# A minibinder for a bacterial ATP-binding protein

Target, a bacterial ATP-binding protein: MKTMQKNKAKTYRIQISAATENLEIIRGFIQDIARQAGFTTEQIDQIKLAVDEACTNAIKHAYSYDASKTIDLKIDLDSEKMEIVVTDYGPGFDPQKLDQPDINKNAKKAKPGGLGIHLMKTLMDTVNFKIIPGQKTEVHLIKYRTPETQR

Starting binder: QKKLKLSKDTRTRLRSVLRVLRRAIRKIERSGKTNEEDLELLIILLIKFIRFLIEAIAEIIEAARQ

Predicted complex (target, then binder):
């Protein structure tokens, strides 16, 4: 029994190789889905940039630019929000070791991109990481639709 | 004659950052006030844009050497 409900939950999935030139495919995927769902251009640009950051983290830090690896993207869309899950199957990183580039100060290894994580959190309404070391990393990004006040 | 060539992916990423950056600046202009979150986003976007630009330039220089 329901009083008044219109629920159009949908799930979309795409898998690409972990190469930066393939990010255009993901951007187009997001553009089409988000536009049809009524997100604004500003929201779509924010979502695309945040997902670029998540995928870049997988390509650079999880896979070390090994294009034989795969990135999975799942989009769950309902009446209130879009949730995007970017999954890589790299070795993962231990959050306790994230600030430990260990011995090679001469190697100029930059610290991991806390800037990229901060950017994702500023662009999206919710950002959560689920890291299973040795198995996978999931980045969960949520963006809510612009609320409609009954028009 | 040497030309700076950006890959389609690099050009698209730069444009994406610029769009978000421009909107962030306009938000500050329209509100007339600047909170720490808006300023932080602006700074992060500027740094990200500069890094993308440096990477793009390095990519083009390396390609031109071939």
């Amino acid at each position: 029994m329901k009083t008044m409900q219109k629920n159009k939950a949908k799930t979309y999935r795409i898998q690409i190789s972990a190469a930066t030139e393939n990010l255009e495919i993901i951007r187009g995927f997001i553009q089409d889905i988000a536009r049809q769902a009524g997100f604004t251009t500003e929201q779509i640009d924010q979502i695309k940039l945040a997902v670029d950051e998540a995928c870049t983290n997988a390509i650079k830090h999880a896979y070390s630019y090994d294009a034989s690896k795969t990135i999975d993207l799942k989009i769950d869309l309902d009446s209130e929000k879009m949730e995007i899950v970017v999954t890589d199957y790299g070795p993962g990183f231990d959050p306790q070791k994230l600030d430990q580039p260990d011995i090679n100060k001469n190697a100029k290894k930059a610290k991991p991109g806390g800037l990229g994580i901060h950017l994702m959190k500023t662009l999206m309404d919710t950002v959560n990481f689920k890291i299973i070391p040795g198995q996978k990393t999931e980045v969960h990004l949520i963006k809510y639709r612009t609320p409609e006040t009954q028009r | 004659q040497k030309k700076l060539k950006l890959s389609k992916d690099t050009r698209t990423r730069l444009r994406s950052v610029l769009r978000v950056l421009r909107r962030a600046i306009r938000k500050i202009e329209r509100s007339g006030k600047t909170n720490e979150e808006d300023l932080e986003l602006l700074i992060i976007l500027l740094i990200k844009f500069i890094r993308f630009l440096i990477e793009a330039i390095a990519e083009i220089i390396e390609a031109a050497r071939q």

Every structure and binding outcome here comes from computation, not from experiment.

## The two binder helices

What does Asp9Ser, in the binder's helix 1, do?

Prediction: Predicted affinity holds level, so the starting binder remains the parent, the design that each mutant is made from and compared with. Neither has a reliable pose on the target, with or without this negative charge.

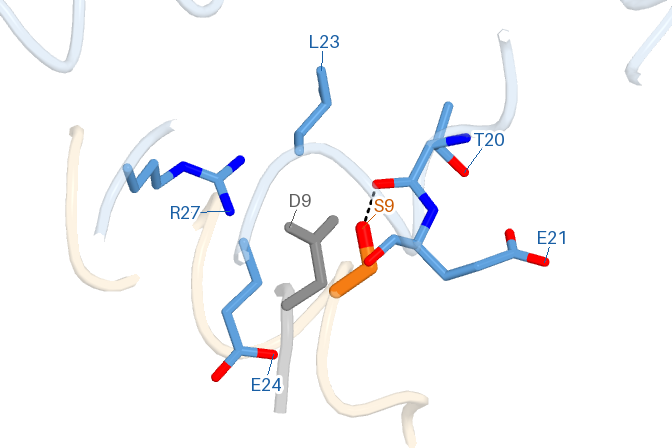
Asp9Ser near target Glu24 and Arg27, with the old side chain gray, the new one orange and target residues blue. Throughout, dashed lines are the polar contacts of just the one model drawn; a bond that most other predictions lack is treated as absent in the text.

How do Val20Phe in helix 1 and Glu40Asp in helix 2 fare together?

Prediction: The mutant is a poorer predicted binder and is dropped. One side chain becomes aromatic and the other shorter, but no dependable pose shows which matters.

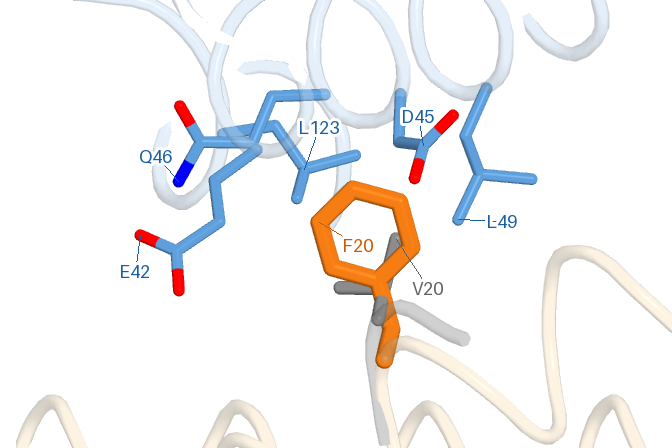
Val20Phe with target Asp45, Gln46 and Leu49.

What about Glu40Arg with Lys48Arg, both in helix 2?

Prediction: Expected affinity is about the same, and the parent stays. Despite the charge reversal at position 40, the binder's placement remains uncertain.

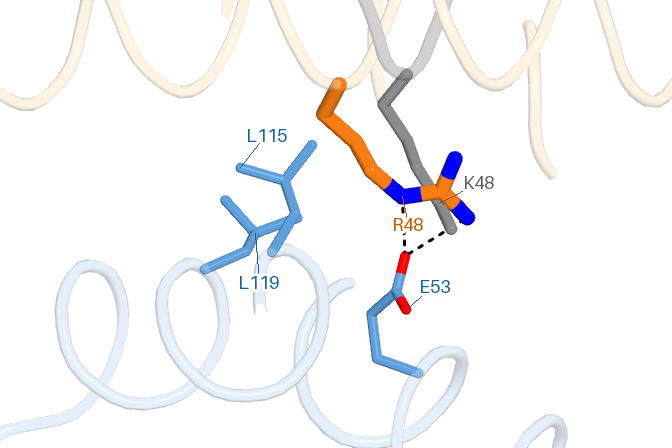
Lys48Arg with target Glu53, Leu115 and Leu119.

What follows from Val17Ile, Val20Ala and Glu40Val?

Prediction: Predicted affinity falls, and none is kept. All three new side chains are nonpolar, but there are no trustworthy contacts to explain the decline.

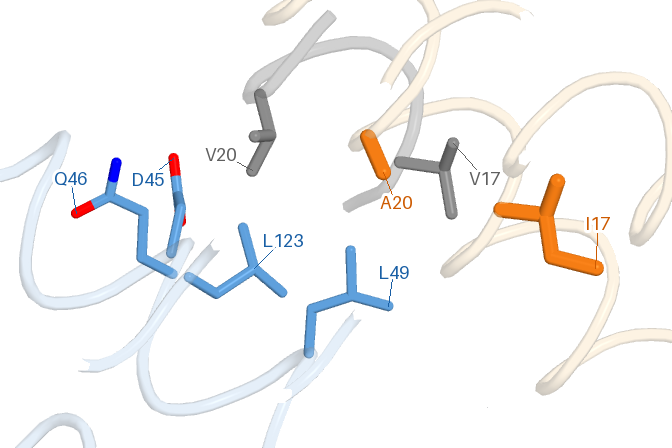
Val20Ala and Val17Ile with target Asp45, Gln46 and Leu49.

How does Leu45Gln in helix 2 compare?

Prediction: It is expected to reduce affinity and is discarded. A polar amide might weaken hydrophobic packing, though without a settled pose this is conjecture.

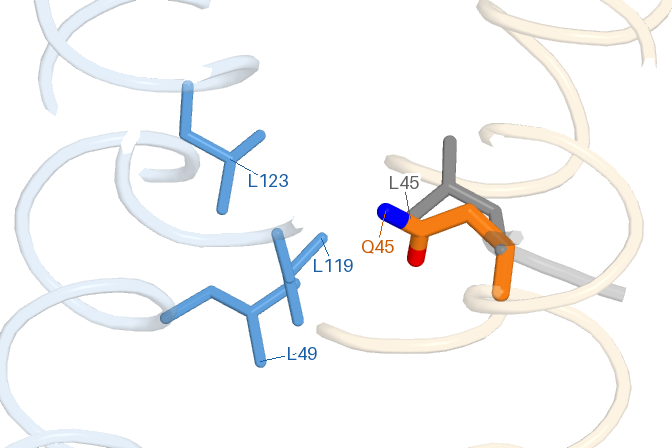
Leu45Gln with target Leu49, Leu119 and Leu123.

What happens with Arg23Ile in helix 1?

Prediction: This is a poorer predicted binder, so Arg23 stays. The mutation removes a positive charge, but the unresolved pose identifies no partner for it.

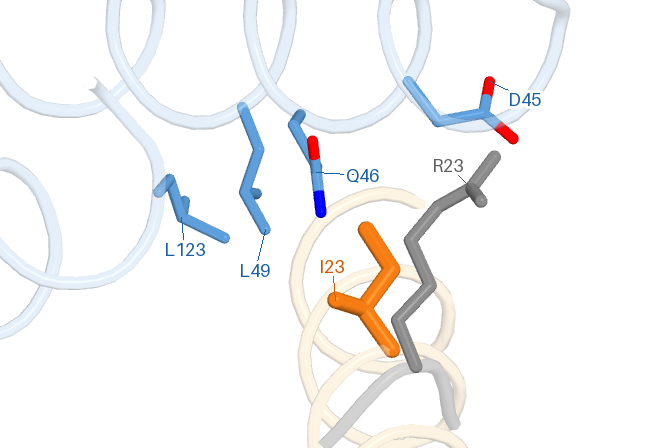
Arg23Ile with target Asp45 and Gln46, the old binder overlaid on the new pose.

And Glu40Asp with Leu41Met?

Prediction: Predicted affinity hardly moves, and the parent is retained. Both helix 2 mutations preserve their side chain's general character, and the pose is still undetermined.

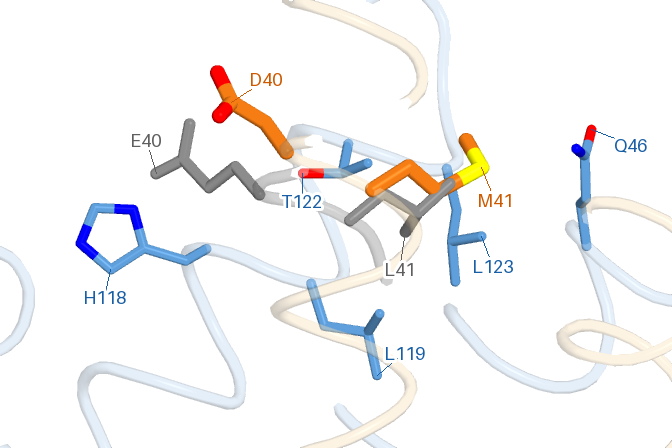
Leu41Met and Glu40Asp with target His118, Thr122 and Leu123.

What does Glu40Thr with Ala63Gln bring?

Prediction: The mutant is a comparable predicted binder and is not adopted. Neutral polar groups at these helix 2 sites produce no clear binding mode.

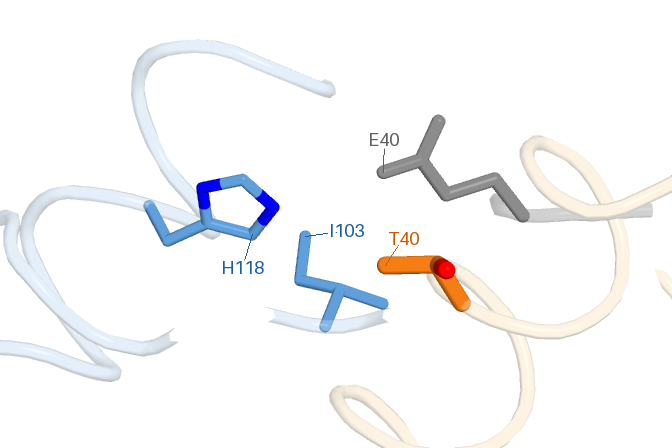
Glu40Thr with target Ile103 and His118.

What is the effect of Glu55Asp?

Prediction: Expected affinity is essentially unchanged, as is the parent. Shortening this helix 2 acid by one carbon leaves the placement in doubt.

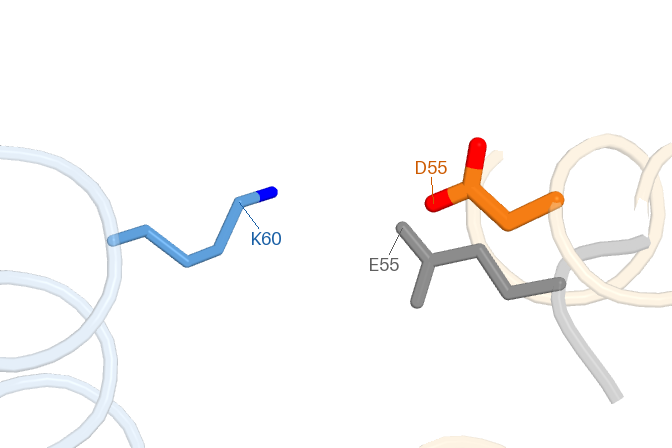
Glu55Asp with target Lys60.

## The face of helix 1

How does Val20Leu fare?

Prediction: Predicted affinity rises, and this mutant becomes the parent. A credible pose appears, with the binder's Leu20 resting against target Asp45. Leucine reaches farther than valine and suits a helix better, and either property could help. Size alone may not suffice, since the mutant with phenylalanine here lost ground, although it carried a second mutation.

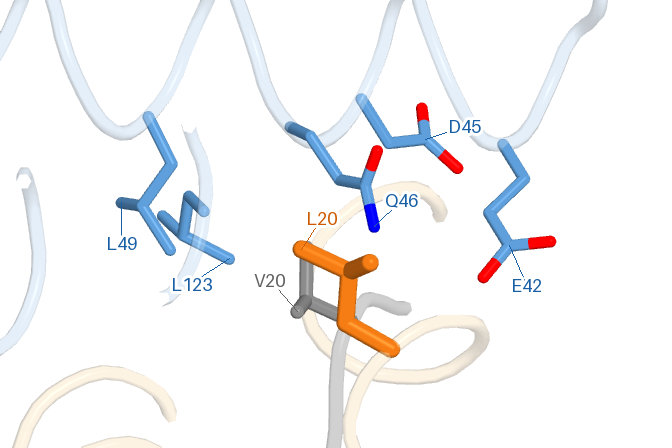
Val20Leu with target Asp45, Gln46 and Leu49.

What do Arg13Tyr and Val17Phe do together?

Prediction: The mutant is a far poorer predicted binder and is rejected. In the parent, binder Arg13 lies against target Arg27 despite their shared charge, and binder Val17 grazes target Leu49. With two aromatic rings in their place, the pose becomes unreliable again. Crowding is plausible, but neither ring can be singled out.

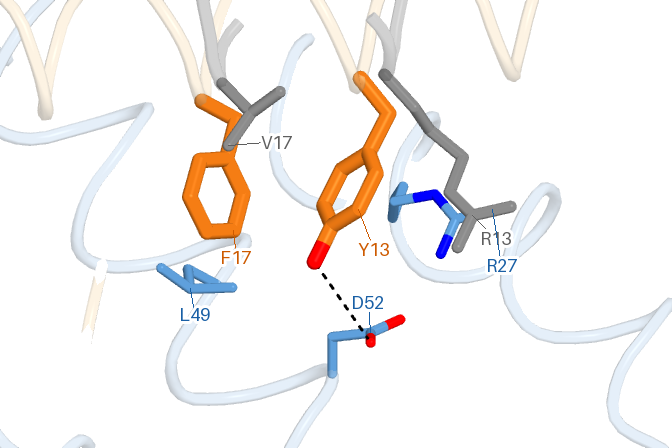
Arg13Tyr and Val17Phe with target Arg27, Leu49 and Asp52.

What comes of Asp9Asn with Ser16Leu?

Prediction: The pair is expected to enhance affinity greatly, and both are carried forward. Binder Asp9 forms a salt bridge with target Arg27 but also presses against the like-charged Glu24. Neutral Asn9 avoids that repulsion and hydrogen-bonds to Arg27 through both side chain and backbone. At position 16, serine's hydrogen bond to target Asp45 gives way to broader leucine packing across target Asp45, Lys48 and Leu49.

Elsewhere, binder Lys8 now meets target Glu24, and binder Thr12 and Arg13 hydrogen-bond to target Arg27 and Thr56 respectively, while binder Arg19 leaves target Thr41. Charge relief and extra burial may both contribute.

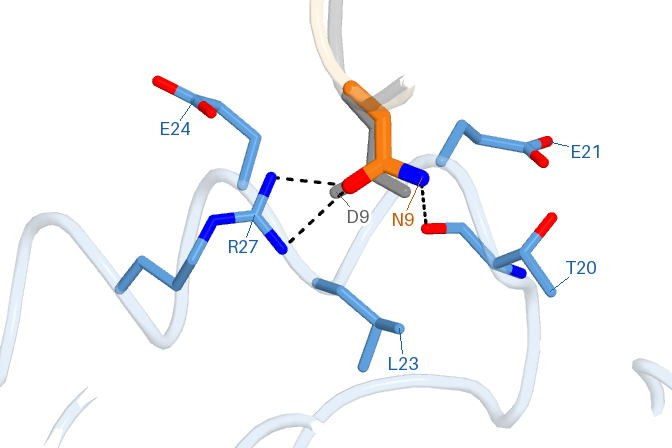
Asp9Asn with target Thr20, Glu24 and Arg27, the old binder overlaid on the new pose.

How about Arg13Leu, Arg23Ser and Glu40Arg?

Prediction: Predicted affinity falls, so the parent stands. Binder Leu13 contacts target Arg27 and Asp52 but cannot supply arginine's salt bridge to Asp52 or hydrogen bond to Thr56. Binder Ser23 still touches target Glu42 but loses the salt bridge to Asp45. Position 40 keeps a hydrogen bond to target His118, so the two lost bridges are the likelier cause.

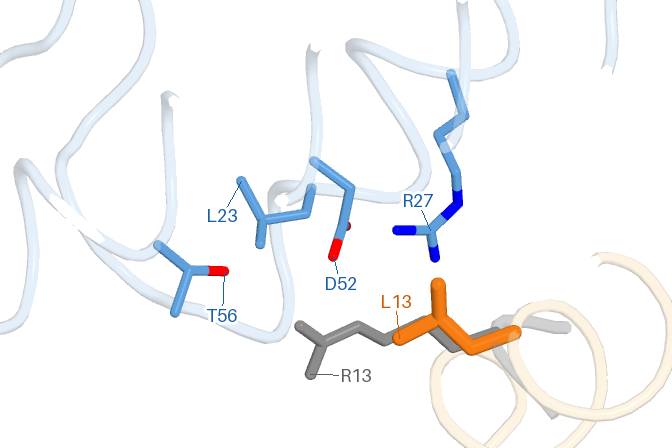
Arg13Leu with target Arg27, Asp52 and Thr56.

## Helix 2 and the start of helix 1

What results from Asn9Tyr, Glu40Asp and Leu41Tyr?

Prediction: They are expected to reduce affinity sharply and are set aside. Binder Tyr9 trades both hydrogen bonds with target Arg27 for one with Thr56 and packing against Thr20 and Leu23. Binder Thr12 and Arg13 lose their hydrogen bonds to Arg27 and Thr56, instead leaning on Arg27 and Asp52. The shorter Asp40 loses target His118, while binder Tyr41 keeps target Thr122 and adds Leu123 and a hydrogen bond to Gln46. The new contacts apparently cannot offset the disrupted polar network.

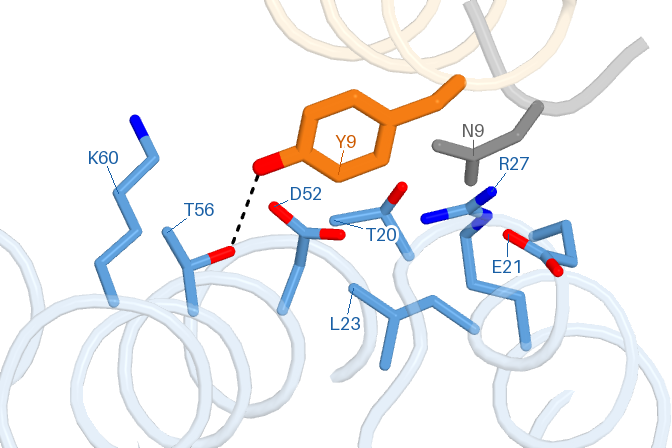
Asn9Tyr with target Thr20, Leu23, Arg27 and Thr56.

What happens with Leu41Glu, Ile44Leu and Arg51Gln, all in helix 2?

Prediction: This mutant is a better predicted binder and takes over as parent. Binder position 41 still sits against target Thr122, and position 44 against His118 and Leu119. Binder Gln51 has no lasting contact, whereas arginine touched target Leu115. These contacts do not explain the gain, and no mutant separates the three changes.

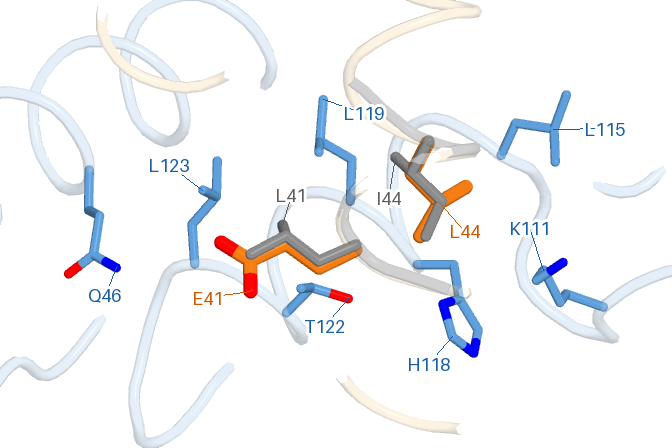
Ile44Leu and Leu41Glu with target His118, Leu119 and Thr122.

How do Lys8Asn, Leu44Thr and Lys48Met compare?

Prediction: Predicted affinity falls steeply, and none is retained. Binder Asn8 only brushes target Glu24, against which lysine packed. Binder Thr44 keeps target His118 and Leu119, adding a hydrogen bond to the histidine and contact with Thr122. Binder Met48 keeps Leu119 and gains Leu115 but forfeits the salt bridge to target Glu53, which binder Arg13 picks up.

Binder Asn9 also loses target Thr20, Glu21 and one hydrogen bond to Arg27. A loosened helix 1, the missing lysine bridge and a more polar residue beside Leu119 could each be costly.

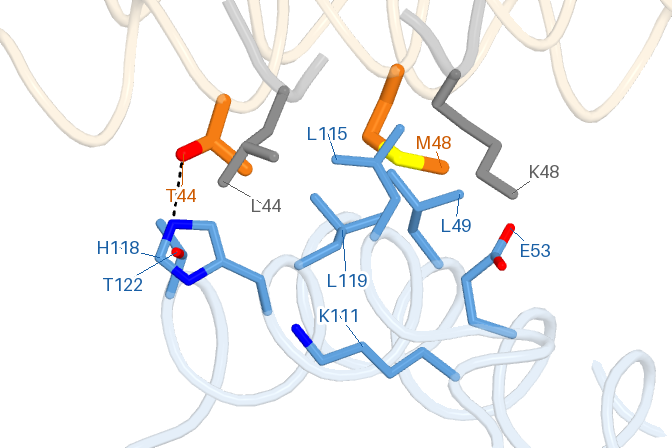
Leu44Thr and Lys48Met with target Glu53, Leu115, His118 and Leu119.

## Helix 1 and position 40

What do Leu20Arg and Glu40Pro produce?

Prediction: The result is a much poorer predicted binder, and the parent is kept. Binder Leu20 packs against target Asp45, Gln46 and Leu49; arginine gains a salt bridge to Glu42 but loses Leu49. Pro40 gives up a faint contact with target His118, and binder Asn9 and Thr12 each lose a hydrogen bond to target Arg27. Lost hydrophobic packing may be responsible, as may proline's tendency to distort helices.

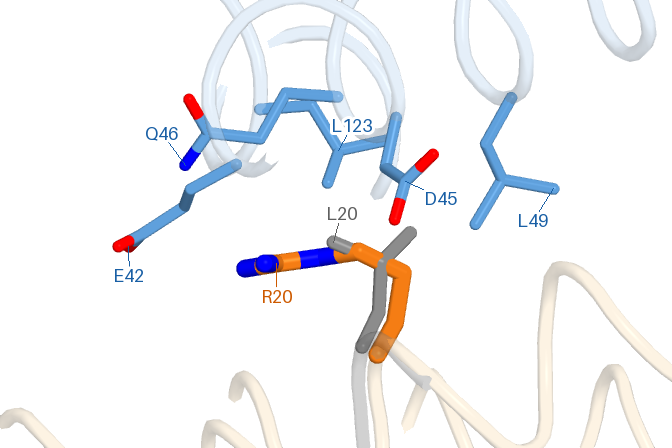
Leu20Arg with target Glu42, Asp45, Gln46 and Leu49.

What about Lys8Tyr, Arg13Lys and Glu40Asp?

Prediction: The combination is expected to reduce affinity and is not kept. Binder position 8 still contacts target Glu24, and position 40 still skims His118. Binder Lys13 stays against target Arg27 but loses the salt bridge to Asp52 and the hydrogen bond to Thr56. This suggests that arginine's longer reach and forked hydrogen-bonding tip matter beyond its charge, though the mutation is not tested alone.

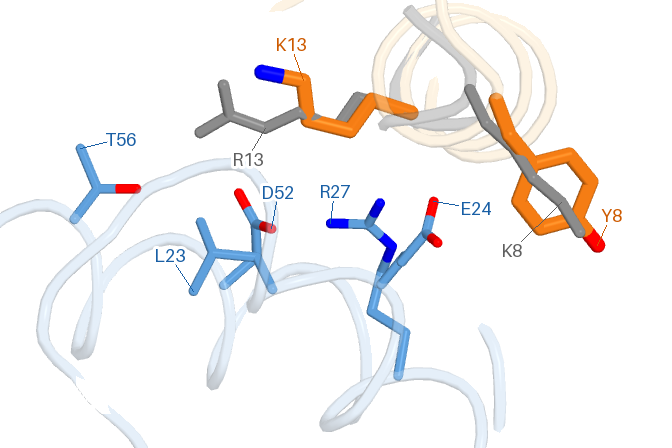
Arg13Lys and Lys8Tyr with target Glu24, Arg27, Asp52 and Thr56.

## The whole interface

The best design carries Asp9Asn, Ser16Leu, Val20Leu, Leu41Glu, Ile44Leu and Arg51Gln. It is a far better predicted binder than the start, with a confidently modelled interface.

Final binder: QKKLKLSKNTRTRLRLVLRLLRRAIRKIERSGKTNEEDLEELILLLIKFIQFLIEAIAEIIEAARQ

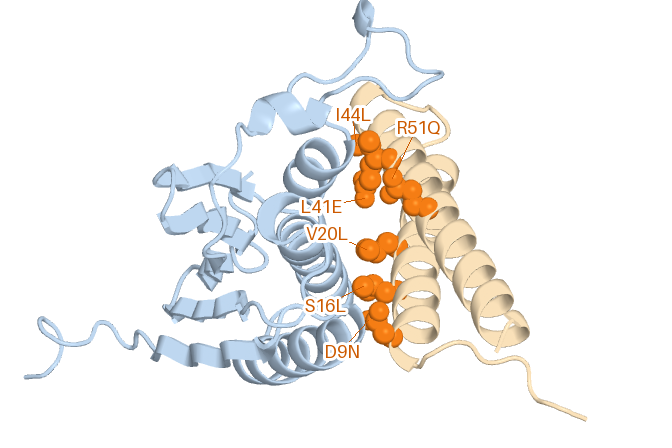
The final complex, with the target pale blue, the binder pale orange and side chains that differ from the start as orange spheres.

What does this target want from a binder?

On helix 1, the predictions favor leucines at positions 16 and 20, covering the target around Asp45 and Leu49. Polar residues flank them: Asn9 and Thr12 hydrogen-bond to target Arg27, Arg13 engages target Asp52 and Thr56, and Arg19 and Arg23 pair with target Asp45. Binder Lys8 rests on target Glu24.

On helix 2, they favor a nonpolar Leu44 against target His118 and Leu119, and Lys48 to bridge to target Glu53. Binder Phe52 packs on target Leu49 and Glu41 on target Thr122, while position 40 makes little contact.

The predictions argue against aromatic rings at binder positions 9, 13 and 17, arginine at 20, glutamine at 45, proline at 40, and replacing Arg13 or Arg23. Only Val20Leu, Leu45Gln and Arg23Ile shift predicted affinity as single mutations, so the other preferences are inferred from combinations and modelled contacts.